Designing a minibinder against TolA

The surface this binder covers is mostly helical, with charged side chains set among small alanines and threonines. It belongs to the cell envelope biogenesis protein TolA from Bordetella genomosp. 11. All structures and outcomes here are computed predictions, untested by experiment.

Target sequence: MSIIKLSLSAIALSIPAVTFTAHAQTQAPMTNKEIDAQYRADQKKCDGMKGNEKDVCQKEAKATRDSAKADAKQAKEQAEARHDATKEKRESAYDVAKAKCDTLSGNAKDACMADAKTRYGK

Starting binder, 63 residues: DDYLEIILFRIYFLFEKTAKQINDDEDKDELDDFMVELDQIMQKGDPKKLKKFIKKFLKFILR

Folding the sequences together gives this model.
Amino acid sequence: MSIIKLSLSAIALSIPAVTFTAHAQTQAPMTNKEIDAQYRADQKKCDGMKGNEKDVCQKEAKATRDSAKADAKQAKEQAEARHDATKEKRESAYDVAKAKCDTLSGNAKDACMADAKTRYGK
Amino acid sequence: DDYLEIILFRIYFLFEKTAKQINDDEDKDELDDFMVELDQIMQKGDPKKLKKFIKKFLKFILR
């Protein structure tokens, strides 16, 4: 089994497969673009109101936006954390592949190293 | 499968370079939205959505 398939299987099986069987539903958060568009629409609904009713309407729109922005920030931070973990796994896998190439010599070692560098982006 | 992994590592590299070059808050927000979208696609393992994502992302960074 190739290192790529093992890495994808481990990530896919340990995160989405285990998560899928243990998690029934995962809701993607609104994008920043969608949040901003919704906020503008919510504020527009307030334009027809007066006094305290308008103030409440505007504060509710802001609270909805702020809550959605917090969720989007959390999703971004989770995505970055997974990216960082994948990068660390990539570096470790490259170190192993390089060590395996060191058991070879001559043209066989050179081909092995070129393949490892291409595979792991070095 | 090997080709896909190489493409993904290159995509993450482009995210890092683009983040360093962006000074505009709207562009930073849009980049964050792309990062979350890629993460969702990878969790679901949808190759068709990944291909569409790559086209969209390249257009964004090259504009």
């Amino acid at each position: 089994m190739s290192i790529i398939k093992l890495s994808l299987s481990a990530i896919a099986l340990s995160i989405p497969a285990v998560t899928f069987t243990a998690h029934a539903q995962t809701q993607a958060p609104m994008t920043n673009k969608e949040i901003d568009a919704q906020y503008r629409a919510d504020q527009k609904k307030c334009d027809g109101m007066k006094g305290n009713e308008k103030d409440v309407c505007q504060k509710e729109a802001k609270a909805t936006r702020d809550s959605a922005k917090a969720d989007a920030k959390q999703a971004k931070e989770q995505a970055e954390a997974r990216h960082d973990a994948t990068k660390e796994k990539r570096e470790s896998a490259y170190d192993v592949a390089k060590a395996k190439c060191d058991t070879l010599s001559g043209n066989a070692k050179d081909a092995c190293m070129a393949d490892a560098k291409t595979r792991y982006g070095k | 499968d090997d080709y896909l992994e190489i493409i993904l590592f290159r995509i993450y590299f482009l995210f890092e370079k683009t983040a360093k070059q962006i000074n505009d808050d709207e562009d930073k927000d849009e980049l964050d939205d792309f990062m979350v979208e890629l993460d969702q696609i990878m969790q679901k393992g949808d190759p068709k959505k990944l291909k569409k994502f790559i086209k969209k992302f390249l257009k964004f960074i090259l504009r």

The binder meets the target with its first and second helices. Each trial swaps binder residues in the parent sequence, the best design so far.

Does changing glutamine 40 to serine, where the second helix grazes target Ala28 and Pro29, make the binder stickier? No, it is predicted to be less sticky. The variant has no reliable placement on the target. Serine may be too short to reach this loop, though such light contact explains little.

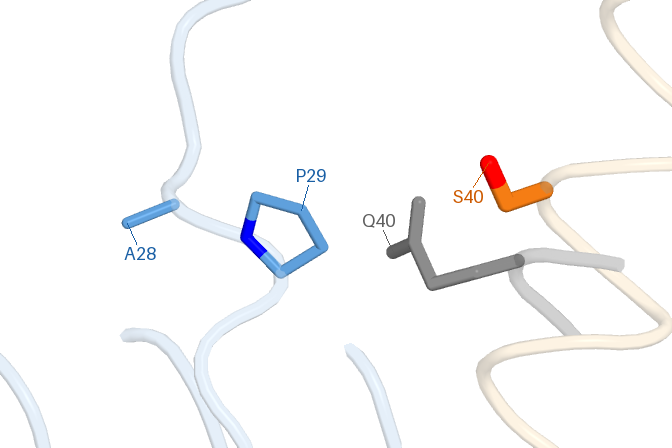
Glutamine 40 to serine near target Ala28 and Pro29, with the old side chain gray, the new one orange and target residues blue. Each close-up shows one of several predicted models, with close polar atoms joined by dashes; some don't hold up in repeat predictions, and the text doesn't count them.

What are isoleucine 6 to tyrosine, phenylalanine 9 to serine and aspartate 33 to glutamate likely to do to binding? Binder Ile6 rests on target Thr118 and Arg119, Phe9 lies against target Thr86, Arg90 and Tyr120, and Asp33 hydrogen-bonds to target Asn32 and Lys33. Together they likely diminish it. The complex becomes uncertain, and no single swap can be blamed.

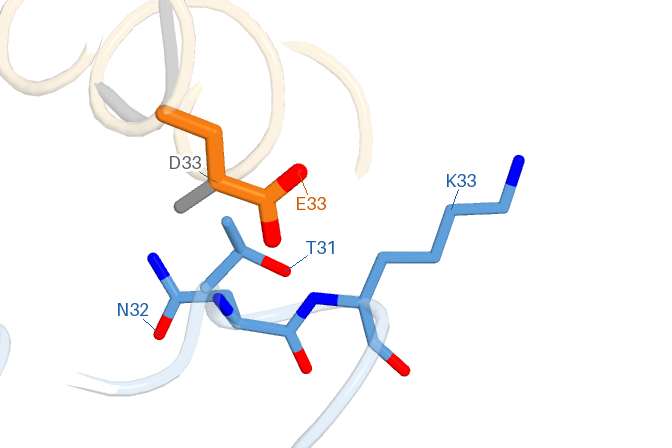
Aspartate 33 to glutamate, overlaid on the parent's pose, beside target Thr31, Asn32 and Lys33.

Does phenylalanine 9 to proline, removing the ring from target Thr86, Arg90 and Tyr120, tighten or loosen the modelled complex? It tightens it greatly, and this becomes the parent sequence. Proline only brushes target Arg90. The binder shifts, bringing its Glu5 against that arginine while its Glu16 leaves target His83 and Lys87. Proline usually strains a helix, so the gain may come from shedding a bulky ring and letting the helix reseat.

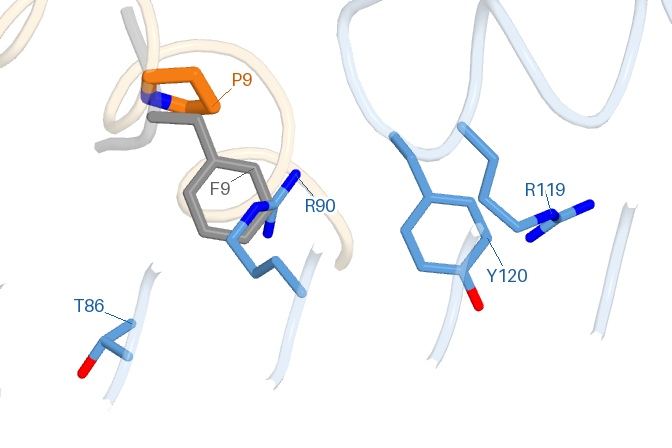
Phenylalanine 9 to proline with target Thr86, Arg90, Arg119 and Tyr120.

Does leucine 8 to alanine, at a first-helix position with no steady target contact, sacrifice binding strength? No, predicted strength is preserved, and the parent stays. Alanine makes no lasting contact either. The binder moves, trading Glu5's packing on target Arg90 for Gln43's on target Arg82.

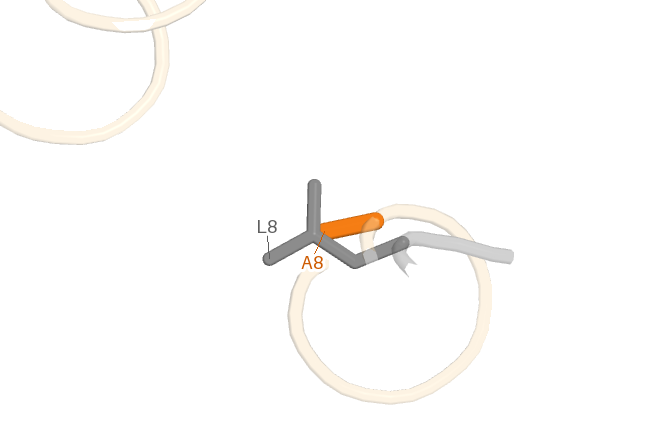
Leucine 8 to alanine, with the old binder overlaid on the new pose and no target residue close enough to draw.

Is glutamate 5 to arginine an upgrade, given that the glutamate leans on target Arg90 and shares a backbone hydrogen bond with it? No, the prediction is more of a sidegrade, and it is not kept. The arginine just skims target Arg119. As the binder shifts, its Glu16 regains a salt bridge with target Lys87 and its Gln43 meets target Arg82, perhaps offsetting the loss.

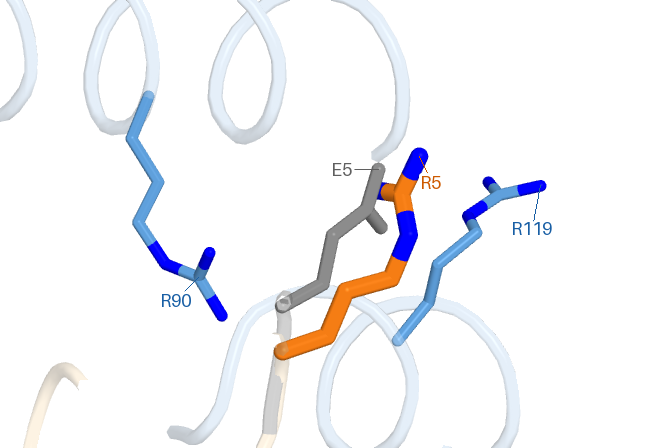
Glutamate 5 to arginine near target Arg90 and Arg119.

Does aspartate 2 to threonine, where the binder's tip now only grazes target Arg119, make it stickier? No, it is modelled as about equally sticky, so the parent stands. Threonine finds no steady partner, and binder Glu5 stops packing against target Arg90. The aspartate apparently contributes little.

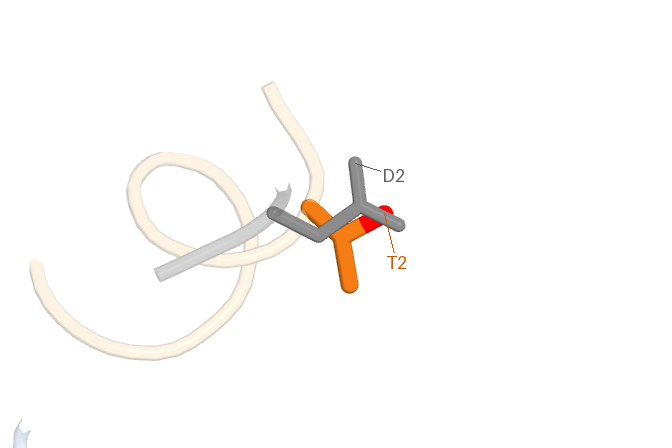
Aspartate 2 to threonine, with the old binder overlaid on the new pose and no target residue within drawing range.

What is aspartate 33 to tyrosine likely to do to binding? This second-helix aspartate nestles against target Thr31 and Asn32, hydrogen-bonding to Asn32 and to the backbone of both Asn32 and Lys33. The swap likely diminishes binding severely, leaving no trustworthy placement. A short carboxylate is well suited to accepting hydrogen bonds from backbone amides, and a large ring probably cannot stand in for it.

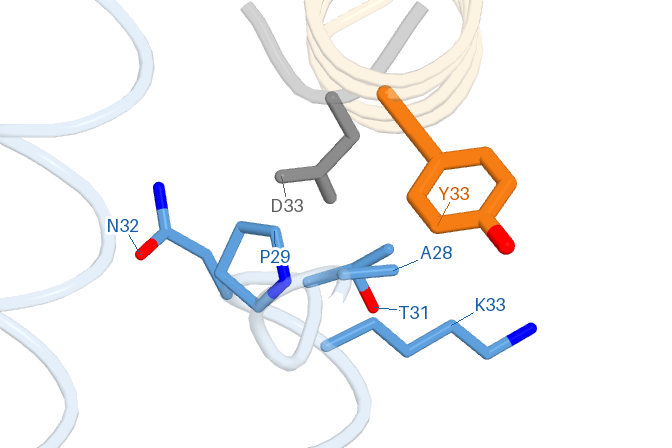
Aspartate 33 to tyrosine among target Ala28, Pro29, Thr31, Asn32 and Lys33.

Do glutamate 5 to tyrosine, aspartate 29 to glutamate and valine 36 to alanine tighten or loosen the modelled complex? Binder Glu5 touches target Arg90, Asp29 holds target Asn32 and forms a salt bridge with Lys69, and Val36 sits on target Ala75 and Lys76. They loosen it greatly, and the docking becomes uncertain. Altered polar contacts or lost hydrophobic packing could each be responsible.

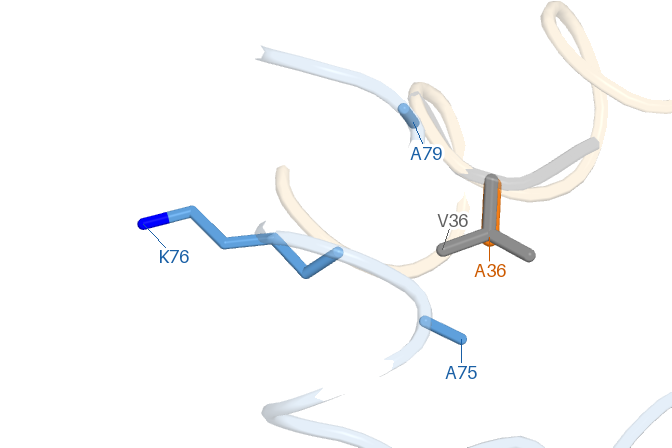
Valine 36 to alanine, overlaid on the parent's pose, with target Ala75, Lys76 and Ala79.

Do aspartate 29 to tyrosine and methionine 35 to leucine sacrifice binding strength? The aspartate links target Asn32 and Lys69, despite the like charge of target Asp36 nearby, while the methionine covers target Ala79 and Glu80. Yes, predicted strength is sacrificed. Leucine keeps the methionine's partners, whereas tyrosine still touches Asn32 but loses the hydrogen bond and salt bridge. That makes tyrosine the likelier cause, though it is not tested alone.

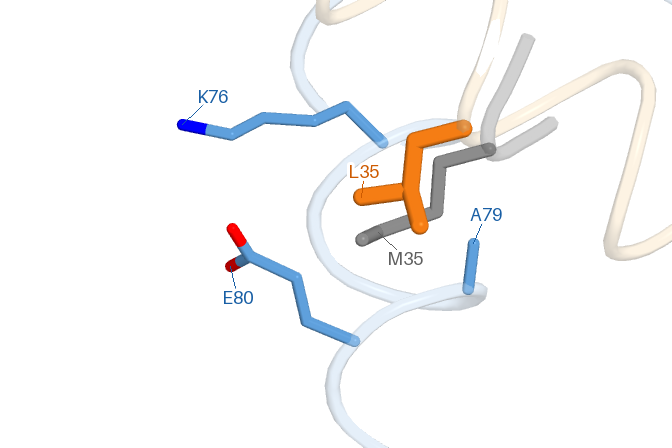
Methionine 35 to leucine beside target Lys76, Ala79 and Glu80.

Is aspartate 29 to isoleucine with glutamine 40 to serine an upgrade? The aspartate again starts on target Asn32 and Lys69, and the glutamine at the edge of target Ala28 and Pro29. No, the pair is a large predicted downgrade, with no dependable placement. Isoleucine cannot form a salt bridge, but the serine swap already hurt in the starting design, so both may contribute.

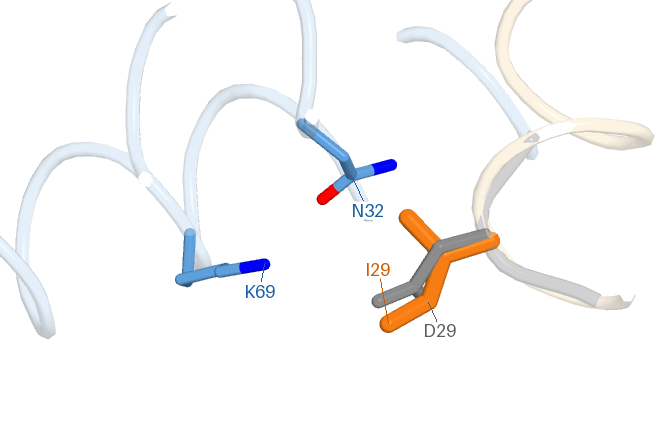
Aspartate 29 to isoleucine, overlaid on the parent's pose, with target Asn32 and Lys69.

Do aspartate 2 to isoleucine and methionine 35 to isoleucine make the binder stickier? The first position brushes target Arg119, and the second lies on target Ala79 and Glu80. Yes, it is predicted to be stickier, and both swaps enter the parent sequence. The binder shifts, and its Ile35 rests on target Lys76, while its Ile2 has no steady contact. The branched side chain at 35 may suit the lysine's hydrocarbon stem, but the credit belongs to the pair.

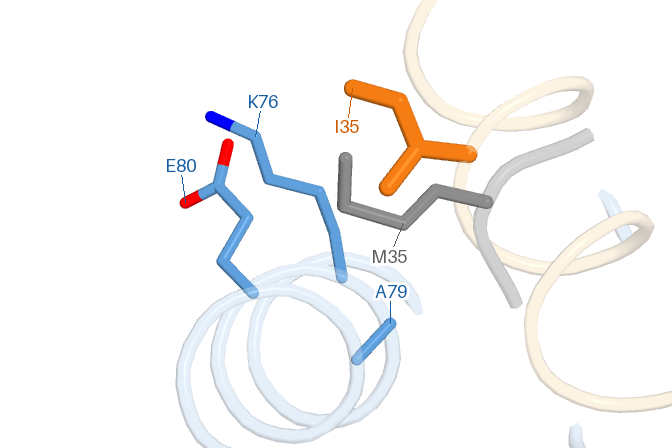
Methionine 35 to isoleucine with target Lys76, Ala79 and Glu80.

What are aspartate 1 to serine, leucine 8 to alanine and proline 9 to aspartate likely to do to binding? Binder Asp1 has no steady partner, Leu8 now grazes target His83, and Pro9 skims target Arg90. They likely enhance it greatly, and all are carried forward. Binder Asp9 hydrogen-bonds to target His83 and forms a salt bridge with Arg90, while Ser1 and Ala8 add no contacts. Binder Ile2, Glu5 and Ile6 settle onto target Tyr120, Thr86 and Gly121, respectively. A compact acid beside an arginine is the most plausible explanation, although no variant isolates it.

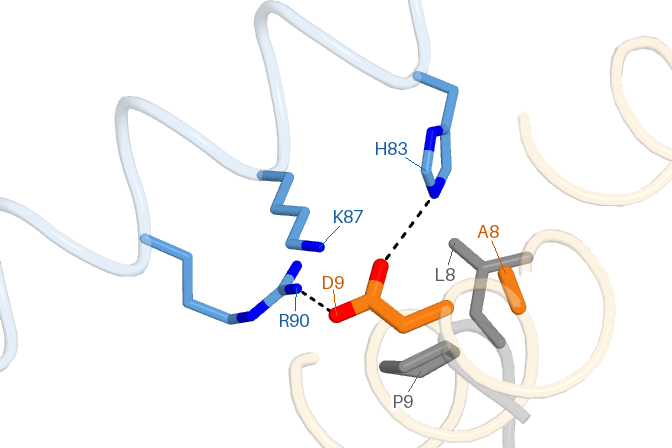
Proline 9 to aspartate and leucine 8 to alanine near target His83, Lys87 and Arg90.

Do tyrosine 3 to proline and aspartate 25 to proline tighten or loosen the modelled complex? The tyrosine grazes target Thr118, and the second-helix aspartate has no lasting contact. Neither; the complex holds about as well, and the parent stays. Binder Pro3 brushes target Arg119, Pro25 stays clear, and binder Ile2 leaves target Tyr120. Both positions seem peripheral.

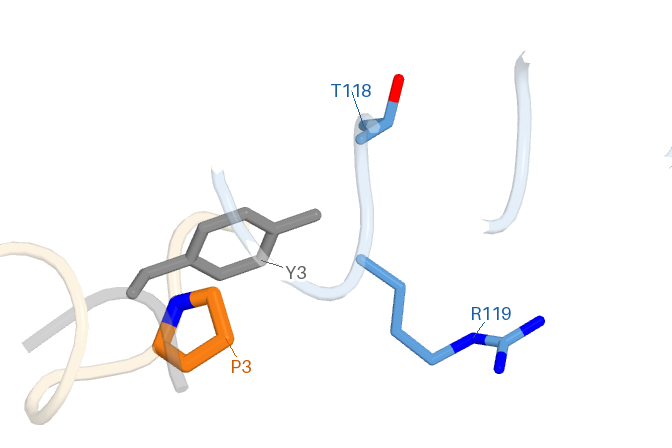
Tyrosine 3 to proline beside target Thr118 and Arg119.

Do aspartate 29 to glutamate, aspartate 32 to glutamate and aspartate 33 to threonine sacrifice binding strength? These second-helix acids engage target Asn32 and Lys69, target Lys76, and target Thr31 to Lys33, respectively. Yes, a great deal of predicted strength is sacrificed. The binder shifts, and its Glu32 gains a salt bridge with target Lys76 while its Ile35 leaves that lysine. Binder Glu29 still bonds to target Asn32 but loses Lys69, and Thr33 moves to target Pro29 without the old hydrogen bonds. Charge alone seems insufficient here, and side-chain length probably matters too.

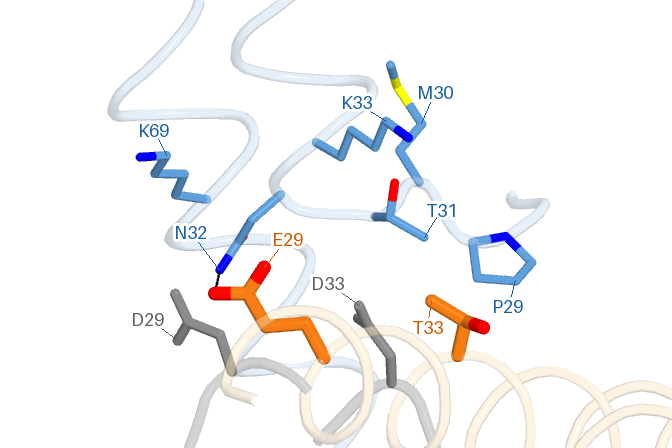
Aspartate 33 to threonine and aspartate 29 to glutamate with target Pro29, Thr31, Asn32, Lys33 and Lys69.

Is isoleucine 35 to leucine with glutamine 43 to tyrosine an upgrade, when the old residues lean on target Lys76 and Arg82, respectively? No, it is a predicted downgrade. In a shifted complex, the leucine lies on target Ala79 and Glu80, the tyrosine only skims target Gln25, and binder Tyr12 leaves target Glu80. Either swap could be unseating the helix.

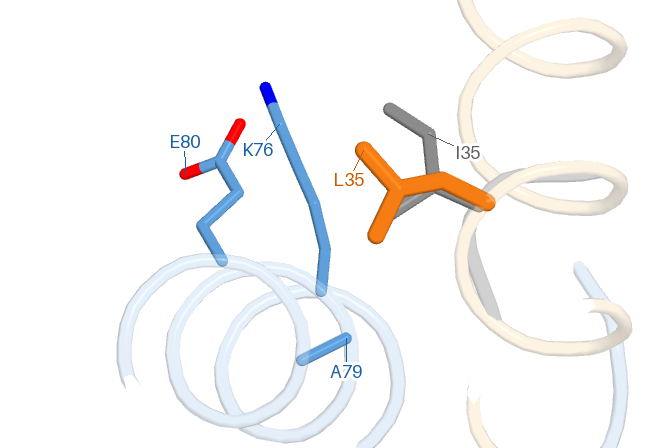
Isoleucine 35 to leucine, with the old binder overlaid on the new pose, near target Lys76, Ala79 and Glu80.

Do isoleucine 6 to leucine and lysine 48 to glutamate make the binder stickier? The isoleucine touches target Gly121, and the lysine, in the third helix, has no steady partner. No, it is predicted to be about equally sticky, and neither is kept. The leucine rests on target Arg90 instead, apparently an even trade, and the glutamate stays clear of the target.

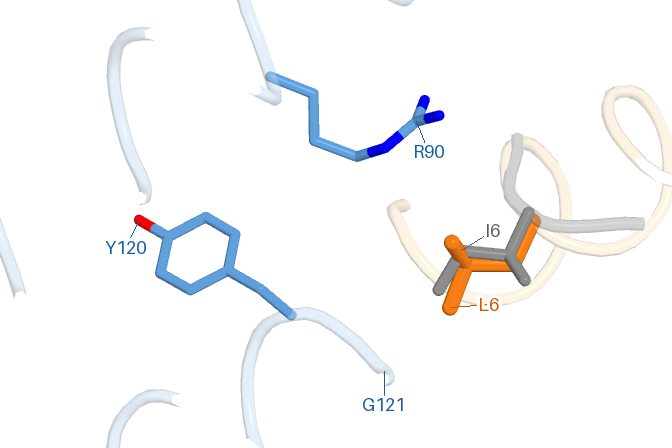
Isoleucine 6 to leucine with target Arg90, Tyr120 and Gly121.

The best design overall carries Ser1, Ile2, Ala8, Asp9 and Ile35. It is predicted to bind far better than the start, with a confidently modelled interface.

Final sequence: SIYLEIIADRIYFLFEKTAKQINDDEDKDELDDFIVELDQIMQKGDPKKLKKFIKKFLKFILR

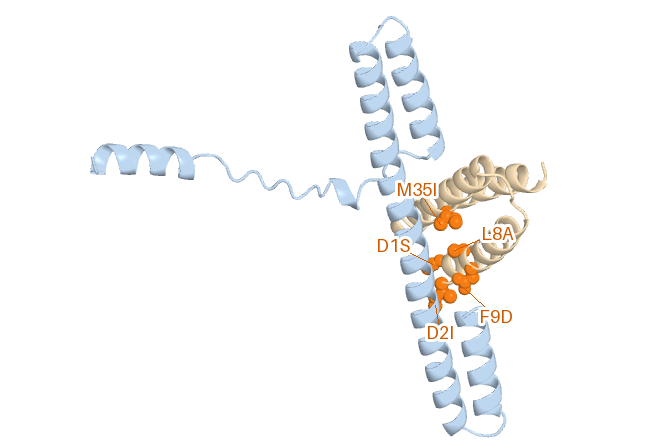
The final complex, with the target pale blue, the binder pale orange and side chains that differ from the start as orange spheres.

On the binder's first helix, the predictions favor aspartate at 9, facing target His83 and Arg90, over a bulky ring. Around it, binder Ile2 and Ile6 pack against the target's tail, Glu5 pairs with target Arg90, and Tyr12 covers target Glu80 and His83. Binder positions 3, 8, 25 and 48 appear tolerant.

On the second helix, the predictions favor short acids: binder Asp33 against the backbone of target Asn32 and Lys33, and Asp29 between target Asn32 and Lys69. Branched hydrophobic Ile35 and Val36 sit by target Lys76, Asp39 pairs with target Arg82, and glutamines at 40 and 43 reach target Ala28 and Arg82. The models argue against tyrosine at 33 and serine at 40. They also discourage replacing Asp29, shrinking Val36 or using leucine at 35, though those swaps are only tested alongside others.